# Substitutions in a minibinder against a Vibrio tyrosine-type recombinase/integrase

The target was a tyrosine-type recombinase/integrase from Vibrio.

Target sequence: MKYIKFSNQPILESVVSEEALRKIPSLLKERHGRQMQNVWKFGIITGLRLNDMLGIKLEDISGDKLFVKSSKKRTTQRHEIFLPPEAKEIINSIKKEHPDSEYLFQSYPRWYKANKSLIKQSVDFAFKDVGKILNVPLTTHMMRQIHIINSLKTYTSSELAEALSSSYYVSKYSYLR

Starting binder sequence: MSEEERELERVKEKMKRKFLAKLDGEPPDEDDPLTEAELQFIKNLPKENLREYRRFILEEVEQ

The predicted pose of the binder on its target:
Amino acid sequence: MKYIKFSNQPILESVVSEEALRKIPSLLKERHGRQMQNVWKFGIITGLRLNDMLGIKLEDISGDKLFVKSSKKRTTQRHEIFLPPEAKEIINSIKKEHPDSEYLFQSYPRWYKANKSLIKQSVDFAFKDVGKILNVPLTTHMMRQIHIINSLKTYTSSELAEALSSSYYVSKYSYLR
Amino acid sequence: MSEEERELERVKEKMKRKFLAKLDGEPPDEDDPLTEAELQFIKNLPKENLREYRRFILEEVEQ
Repeated sequence: MKYIKFSNQPILESVVSEEALRKIPSLLKERHGRQMQNVWKFGIITGLRLNDMLGIKLEDISGDKLFVKSSKKRTTQRHEIFLPPEAKEIINSIKKEHPDSEYLFQSYPRWYKANKSLIKQSVDFAFKDVGKILNVPLTTHMMRQIHIINSLKTYTSSELAEALSSSYYVSKYSYLR
Repeated sequence: MSEEERELERVKEKMKRKFLAKLDGEPPDEDDPLTEAELQFIKNLPKENLREYRRFILEEVEQ
């Protein structure tokens, strides 16, 4: 097999050190609560854009499938995403803890009743706070970047060809890896 | 640009577009499916090209 160089840029193995990756979930929980930890884990597991993830309603989840509207494209059509077991475990935990929620990640303000999702600015703040503690420029788009890196690490060239030719995306990524 | 380099650029852009569409749950683009030649090219990519492909995709996500 002949190597064909794609670019002169360095090969990227990770956007966050392995040590930081291990610490982020617990720091998010300790400082900002289980919901913020679940945002991080679910984002890495699914690779969803933050605004799409925050817009998930529990009614949009059916079995192993999640139906989402892409915020990047201005369309009313919902798109279908496969939920691996780790994502389903997080969903079930959230349903148990918050049985009356409309959103997967719902805002729980003390001062008013609203069936509103958690807002992006709250997530940005939490990630910036934990990033300061770890001395890492932690951003919310890193969840999707980590998902892409981890997913592509698990593919052989044949598996990538199969994934790209199939009708649906099925991630082989496990969060624990 | 050589014919081989032009083909590499075309295929890597197509791979990126299709991977990101799948990640977002979009239906397949029936107007530009992967050809058998393109599938064979992808199947034979060396490990270093897969690492570069990750970087190439990540540049799009950062935008």

All structures were predicted, and each effect came from comparing computed interfaces rather than from measurement.

## Phe56 to Ile

Changing the binder's Phe56 to Ile was predicted to weaken its hold on the target. Neither side chain, in helix 3, made a steady target contact, but the pose shifted: binder Leu8 lost target Ile4, and binder Lys12 lost target Phe6. The aromatic ring may have supported the interface indirectly. The starting sequence remained the working design.

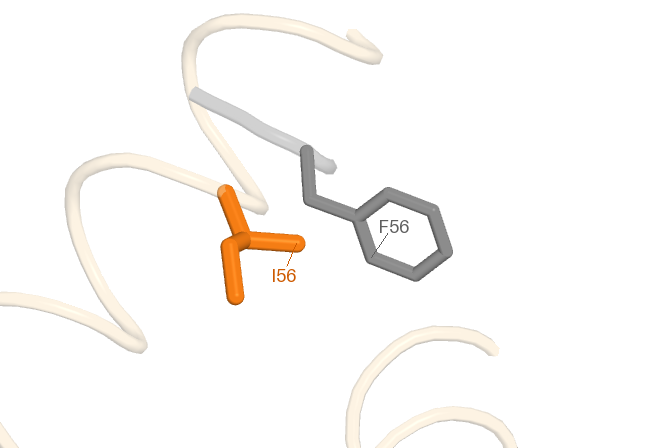
Phe56 to Ile, with the old side chain gray and the new one orange; target residues, blue in the close-ups, are too distant to appear here. Dashes in these pictures mark polar contacts in a single prediction; the discussion ignores those that don't recur across predictions.

## Leu50 to Val and Glu59 to Phe

With Leu50 to Val and Glu59 to Phe, both in helix 3, the modelled binder held the target less firmly. Position 50 moved from target Thr156 to Ser157, while position 59 exchanged a hydrogen bond to target Gln9 for packing against Gln9, Pro10 and Ile11. Binder Arg51 also lost its salt bridge to target Glu13. The added nonpolar contact apparently did not cover the losses.

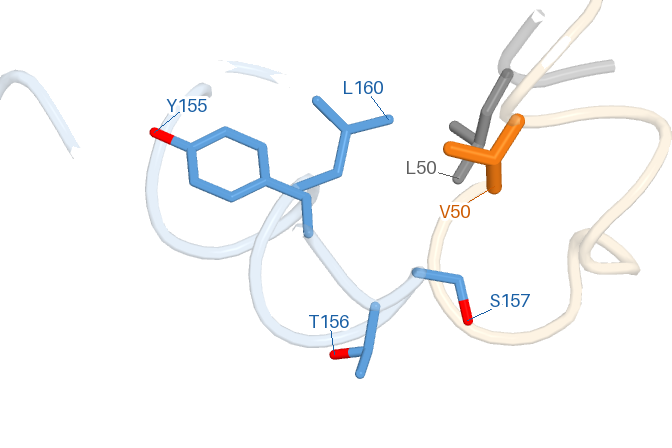
Leu50 to Val beside target Thr156, Ser157 and Leu160.

## Arg55 to Asn and Glu62 to Ala

The candidate with Arg55 to Asn and Glu62 to Ala was expected to bind about as avidly as the working design, and was not adopted. In helix 3, Arg55 had hydrogen-bonded to target Gln9 and rested against Leu12, whereas the shorter Asn only grazed Ser7 and Gln9. Position 62 stayed peripheral. A new hydrogen bond from binder Glu59 to target Ser7 may have compensated.

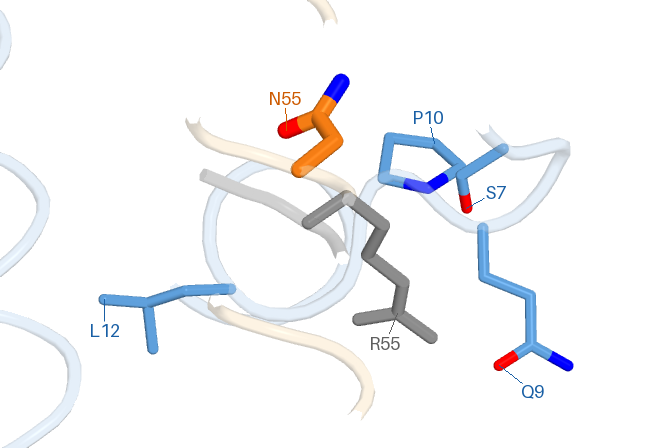
Arg55 to Asn near target Ser7, Gln9 and Leu12.

## Gly25 to Val and Tyr53 to Ile

Carrying Gly25 to Val and Tyr53 to Ile, the binder formed a far weaker predicted interaction, with no reliable placement on the target. Gly25, in a loop, had made a backbone hydrogen bond with target Glu80, and Tyr53, in helix 3, had contacted target Phe6, Leu152 and Leu160. Val might have strained the loop, or Ile left the hydrophobic patch underfilled.

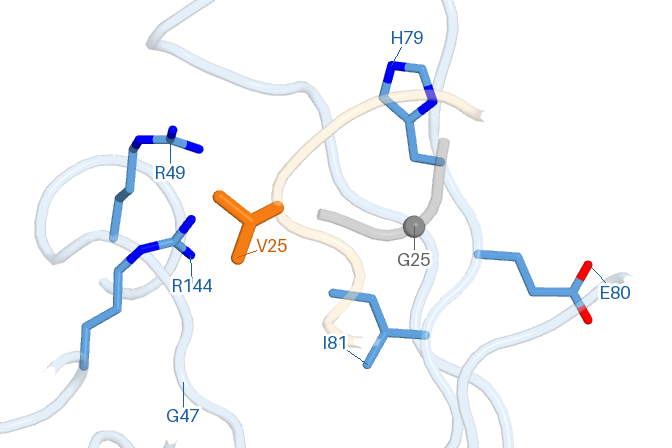
Gly25 to Val, overlaid on the earlier pose near target His79, Glu80 and Ile81.

## Leu45 to Ala and Pro46 to Met

Under Leu45 to Ala and Pro46 to Met, the computed interface became much weaker and the binding mode uncertain. In the loop before helix 3, Leu45 had packed against target Phe6 and hydrogen-bonded through its backbone to Ser157, while Pro46 lay against target Tyr3. Losing Leu's bulk or Pro's rigidity could have loosened this connection.

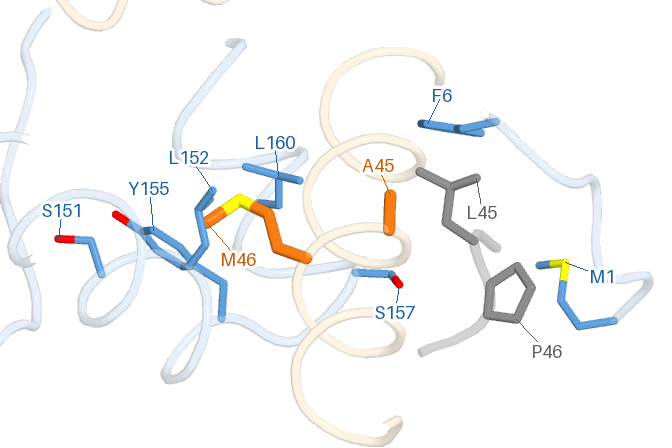
Leu45 to Ala and Pro46 to Met, overlaid on the earlier pose near target Met1, Phe6 and Ser157.

## Leu50 to Asp

With Leu50 to Asp in place, the target was predicted to be engaged far worse, and no dependable pose emerged. Leu50 had packed against target Thr156. A short, charged side chain probably could not replace that nonpolar contact and would be costly to shield from water.

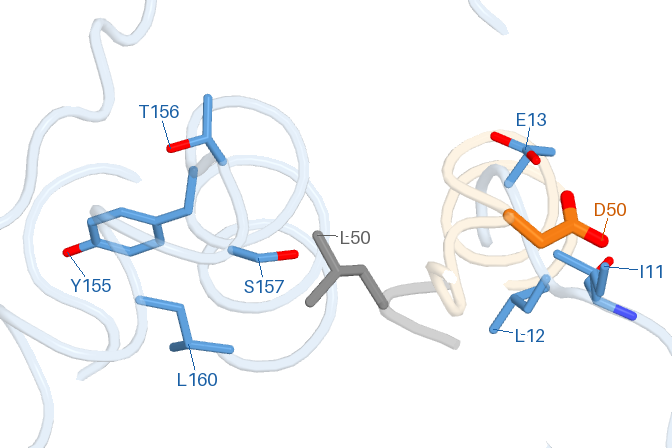
Leu50 to Asp, overlaid on the earlier pose near target Thr156, Ser157 and Leu160.

## Glu52 to Trp and Glu59 to Phe

Substituting Glu52 to Trp and Glu59 to Phe was predicted to loosen the hold greatly, leaving the pose unresolved. Glu52 had hydrogen-bonded to target Tyr3 and the Phe6 backbone, and Glu59 to target Gln9. Bulky aromatics cannot accept hydrogen bonds as carboxylates do, which may have detached helix 3 from the target's N-terminal segment.

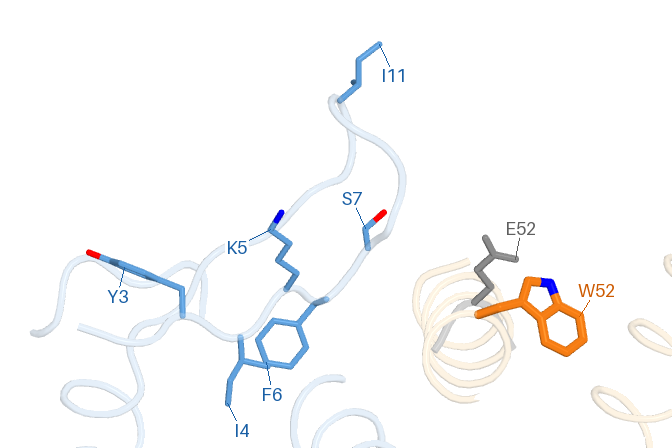
Glu52 to Trp among target Tyr3, Lys5 and Phe6.

## Tyr53 to Phe

With Tyr53 to Phe, the modelled binder held the target more firmly. The ring kept its contacts with target Phe6, Leu152 and Leu160, and binder Leu50 gained one with target Ser157. Removing the hydroxyl probably suited these nonpolar surroundings, where it had made no hydrogen bond to the target. This candidate became the working design.

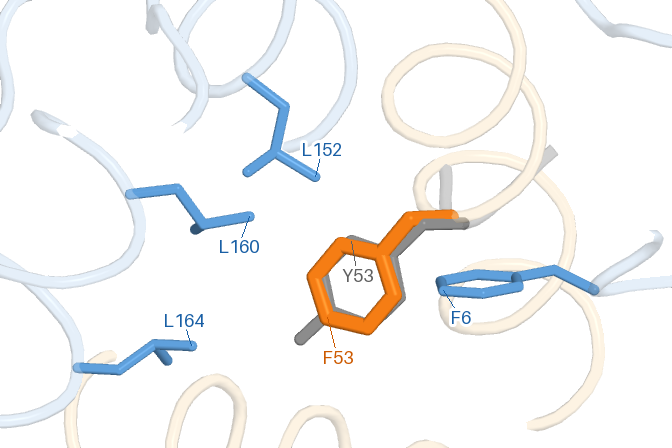
Tyr53 to Phe among target Phe6, Leu152 and Leu160.

## Lys12 to Phe and Glu62 to Ala

The candidate with Lys12 to Phe and Glu62 to Ala was expected to bind more avidly than the working design, and both substitutions were carried forward. In helix 1, Lys12 had packed against target Phe6 and hydrogen-bonded to its backbone, yet Phe12 made no steady contact. Ala62 only brushed target His141 and Gln145, although binder Val61 now reached Gln145. These contacts did not clearly explain the gain.

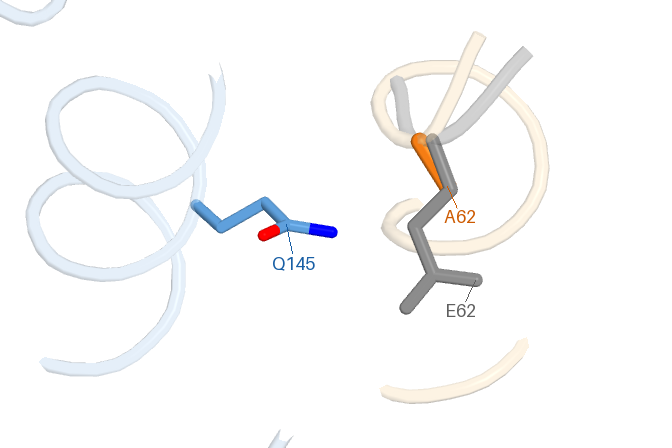
Glu62 to Ala near target Gln145.

## Leu20 to Gln and Leu50 to Val

Carrying Leu20 to Gln and Leu50 to Val, the binder formed a weaker predicted interaction than the working design. Leu20, in helix 1, had lightly touched target Arg144 and Ile148; the polar Gln grazed only Arg144. Val50 kept the contact with target Ser157, but binder Leu45 lost its backbone hydrogen bond to that residue and binder Lys43 gained one. Reduced nonpolar surface at either substituted position could have been responsible.

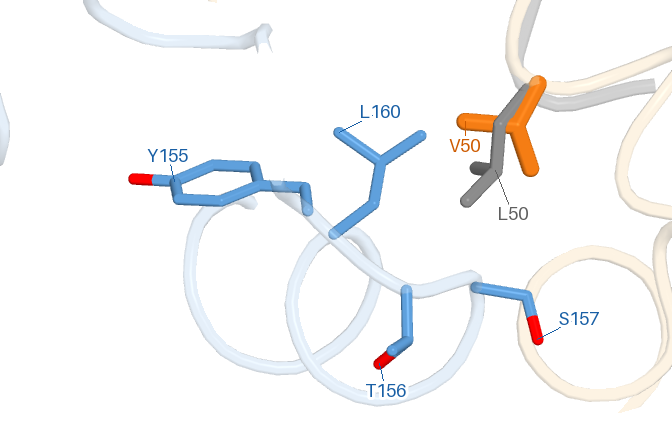
Leu50 to Val near target Tyr155, Thr156 and Ser157.

## Arg55 to Lys

Under Arg55 to Lys, the computed interface became neither clearly stronger nor weaker, and Arg was retained. The side chain's contact moved from target Asn8 to Ile11, while binder Leu8 and Phe12 picked up target Ile4. Together with the earlier Asn candidate, this suggested a tolerant position.

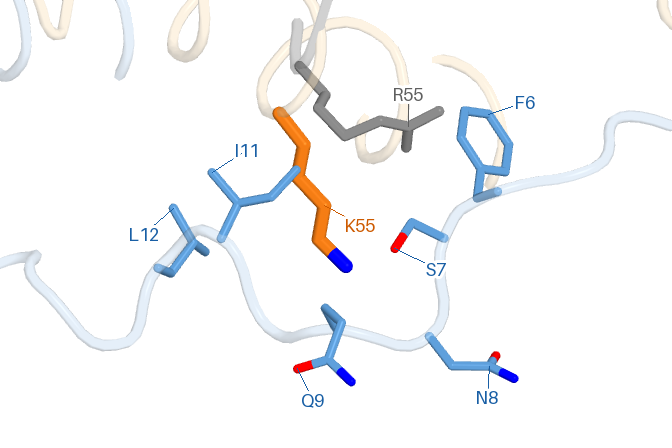
Arg55 to Lys near target Asn8, Gln9 and Ile11.

## Phe19 to Tyr and Lys43 to Arg

With Phe19 to Tyr and Lys43 to Arg in place, the target was predicted to be engaged better, and this candidate became the working design. In helix 1, Tyr19 kept the packing against target Ile148, Leu152 and Leu164, lost Tyr169, and added a hydrogen bond to Ser151. In helix 2, Arg43 left target Ala161 to contact Ser158 and form a salt bridge with Glu162. Either new polar interaction could have contributed; the substitutions were not tested separately.

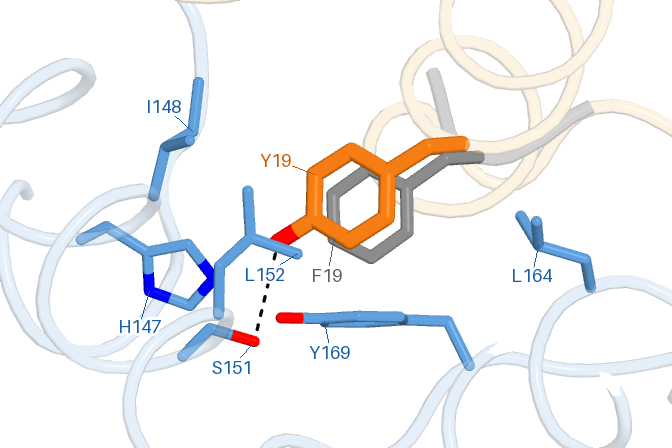
Phe19 to Tyr among target Ile148, Ser151, Leu152 and Leu164.

## Phe53 to Leu

Changing Phe53 to Leu was predicted to leave the target more weakly held. Phe had packed against target Leu152 and Leu160, whereas Leu scarcely reached Leu160. The salt bridge between binder Arg43 and target Glu162 also disappeared. Hydrophobicity alone seemed insufficient here without the ring's size and shape.

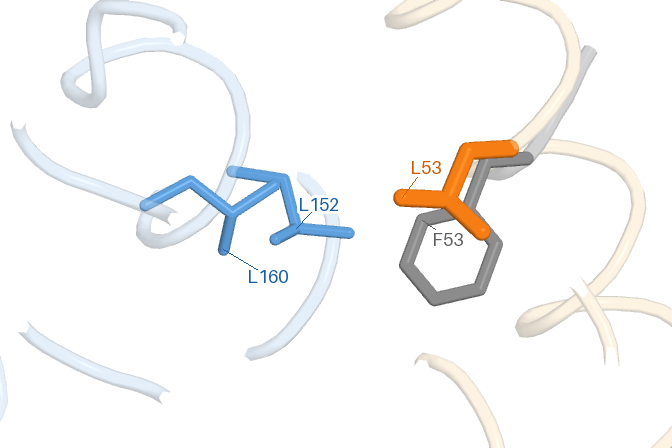
Phe53 to Leu beside target Leu152 and Leu160.

## Phe12 to Ile and Ile42 to Asp

With Phe12 to Ile and Ile42 to Asp, the modelled binder held the target far less firmly and had no trustworthy pose. In the working design, Phe12 now lay against target Phe6, and Ile42, in helix 2, against target Ala161. Placing a charge on that nonpolar surface was a plausible cause, but the lost ring could also have mattered.

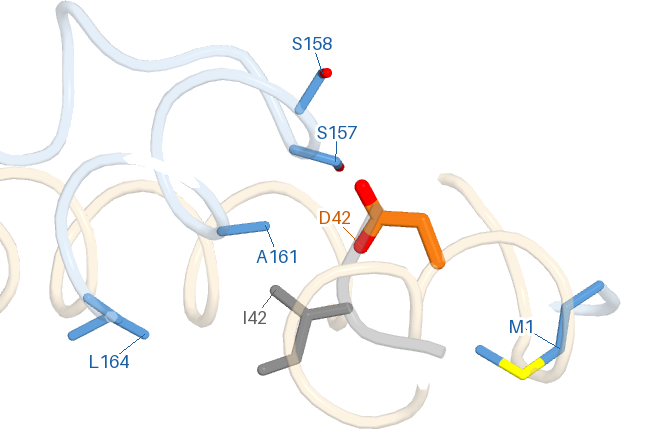
Ile42 to Asp, overlaid on the earlier pose near target Ser158, Ala161 and Leu164.

## Leu50 to Ile

The candidate with Leu50 to Ile was expected to bind less avidly than the working design. Leu had spanned target Thr156 and Ser157, but Ile contacted only Ser157, and binder Arg43 lost its packing against target Ser158. Ile, like Val, branches close to the backbone, a shape that probably fitted this site less well.

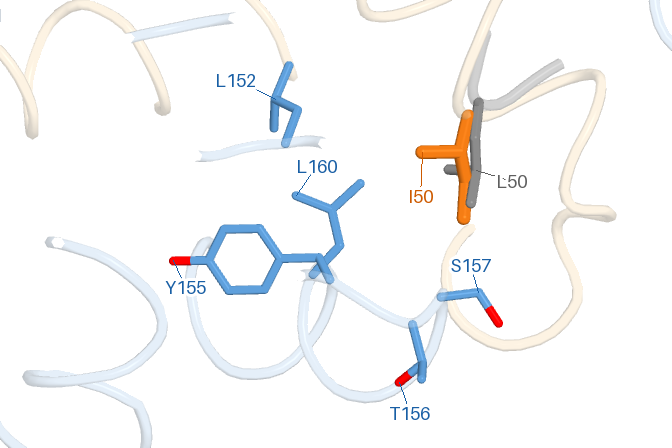
Leu50 to Ile beside target Thr156, Ser157 and Leu160.

## Pro46 to Val and Leu50 to Ile

Carrying Pro46 to Val and Leu50 to Ile, the binder formed a much weaker predicted interaction and could not be placed with confidence. Pro46 had rested against target Met1, and Leu50 against target Thr156 and Ser157. Because Ile50 alone had cost less, replacing Pro46 probably added to the damage, perhaps by freeing the loop.

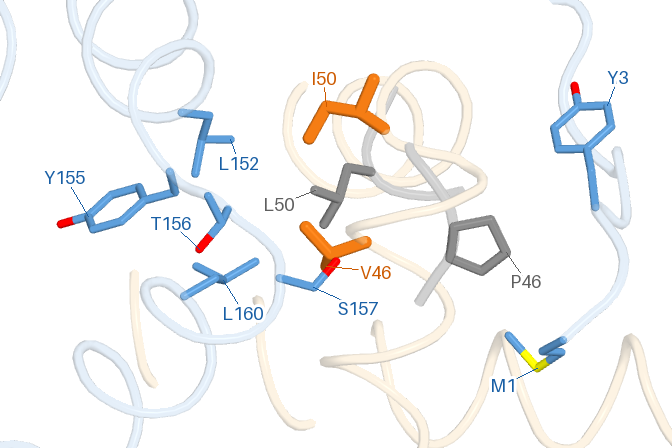
Pro46 to Val and Leu50 to Ile, overlaid on the earlier pose near target Met1, Thr156 and Ser157.

## The best design and what the target favored

The best design combined Lys12 to Phe, Phe19 to Tyr, Lys43 to Arg, Tyr53 to Phe and Glu62 to Ala. Its predicted binding was far better than that of the starting design, with a confidently modelled interface.

Final binder sequence: MSEEERELERVFEKMKRKYLAKLDGEPPDEDDPLTEAELQFIRNLPKENLREFRRFILEEVAQ

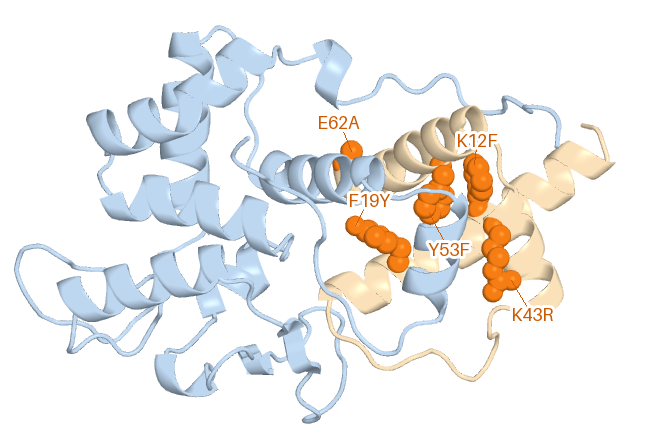
The final complex, with the target pale blue, the binder pale orange and the side chains that differ from the start as orange spheres.

The predictions favored nonpolar coverage of target Ile148, Leu152, Leu160, Ala161 and Leu164, supplied by binder Met15, Tyr19, Leu23, Ile42, Phe53, Ile57 and Leu58. Single substitutions gave the clearest preferences: Phe over Tyr or Leu at binder position 53, Leu over Ile or Asp at 50, and Phe over Ile at 56, whose ring ultimately joined Phe12 against target Phe6.

Polar groups appeared useful where the target offered a partner: binder Tyr19 with target Ser151, and binder Arg43 with target Glu162, although these arrived together. Binder Asp24 kept its salt bridges to target Arg49 and Arg144, but was never varied. Binder positions 55 and 62 appeared tolerant.

The predictions argued against a charge at binder position 50. On evidence from paired substitutions only, they also disfavored Asp at 42, bulky aromatics in place of Glu52 and Glu59, and replacement of the loop residues Gly25, Leu45 and Pro46.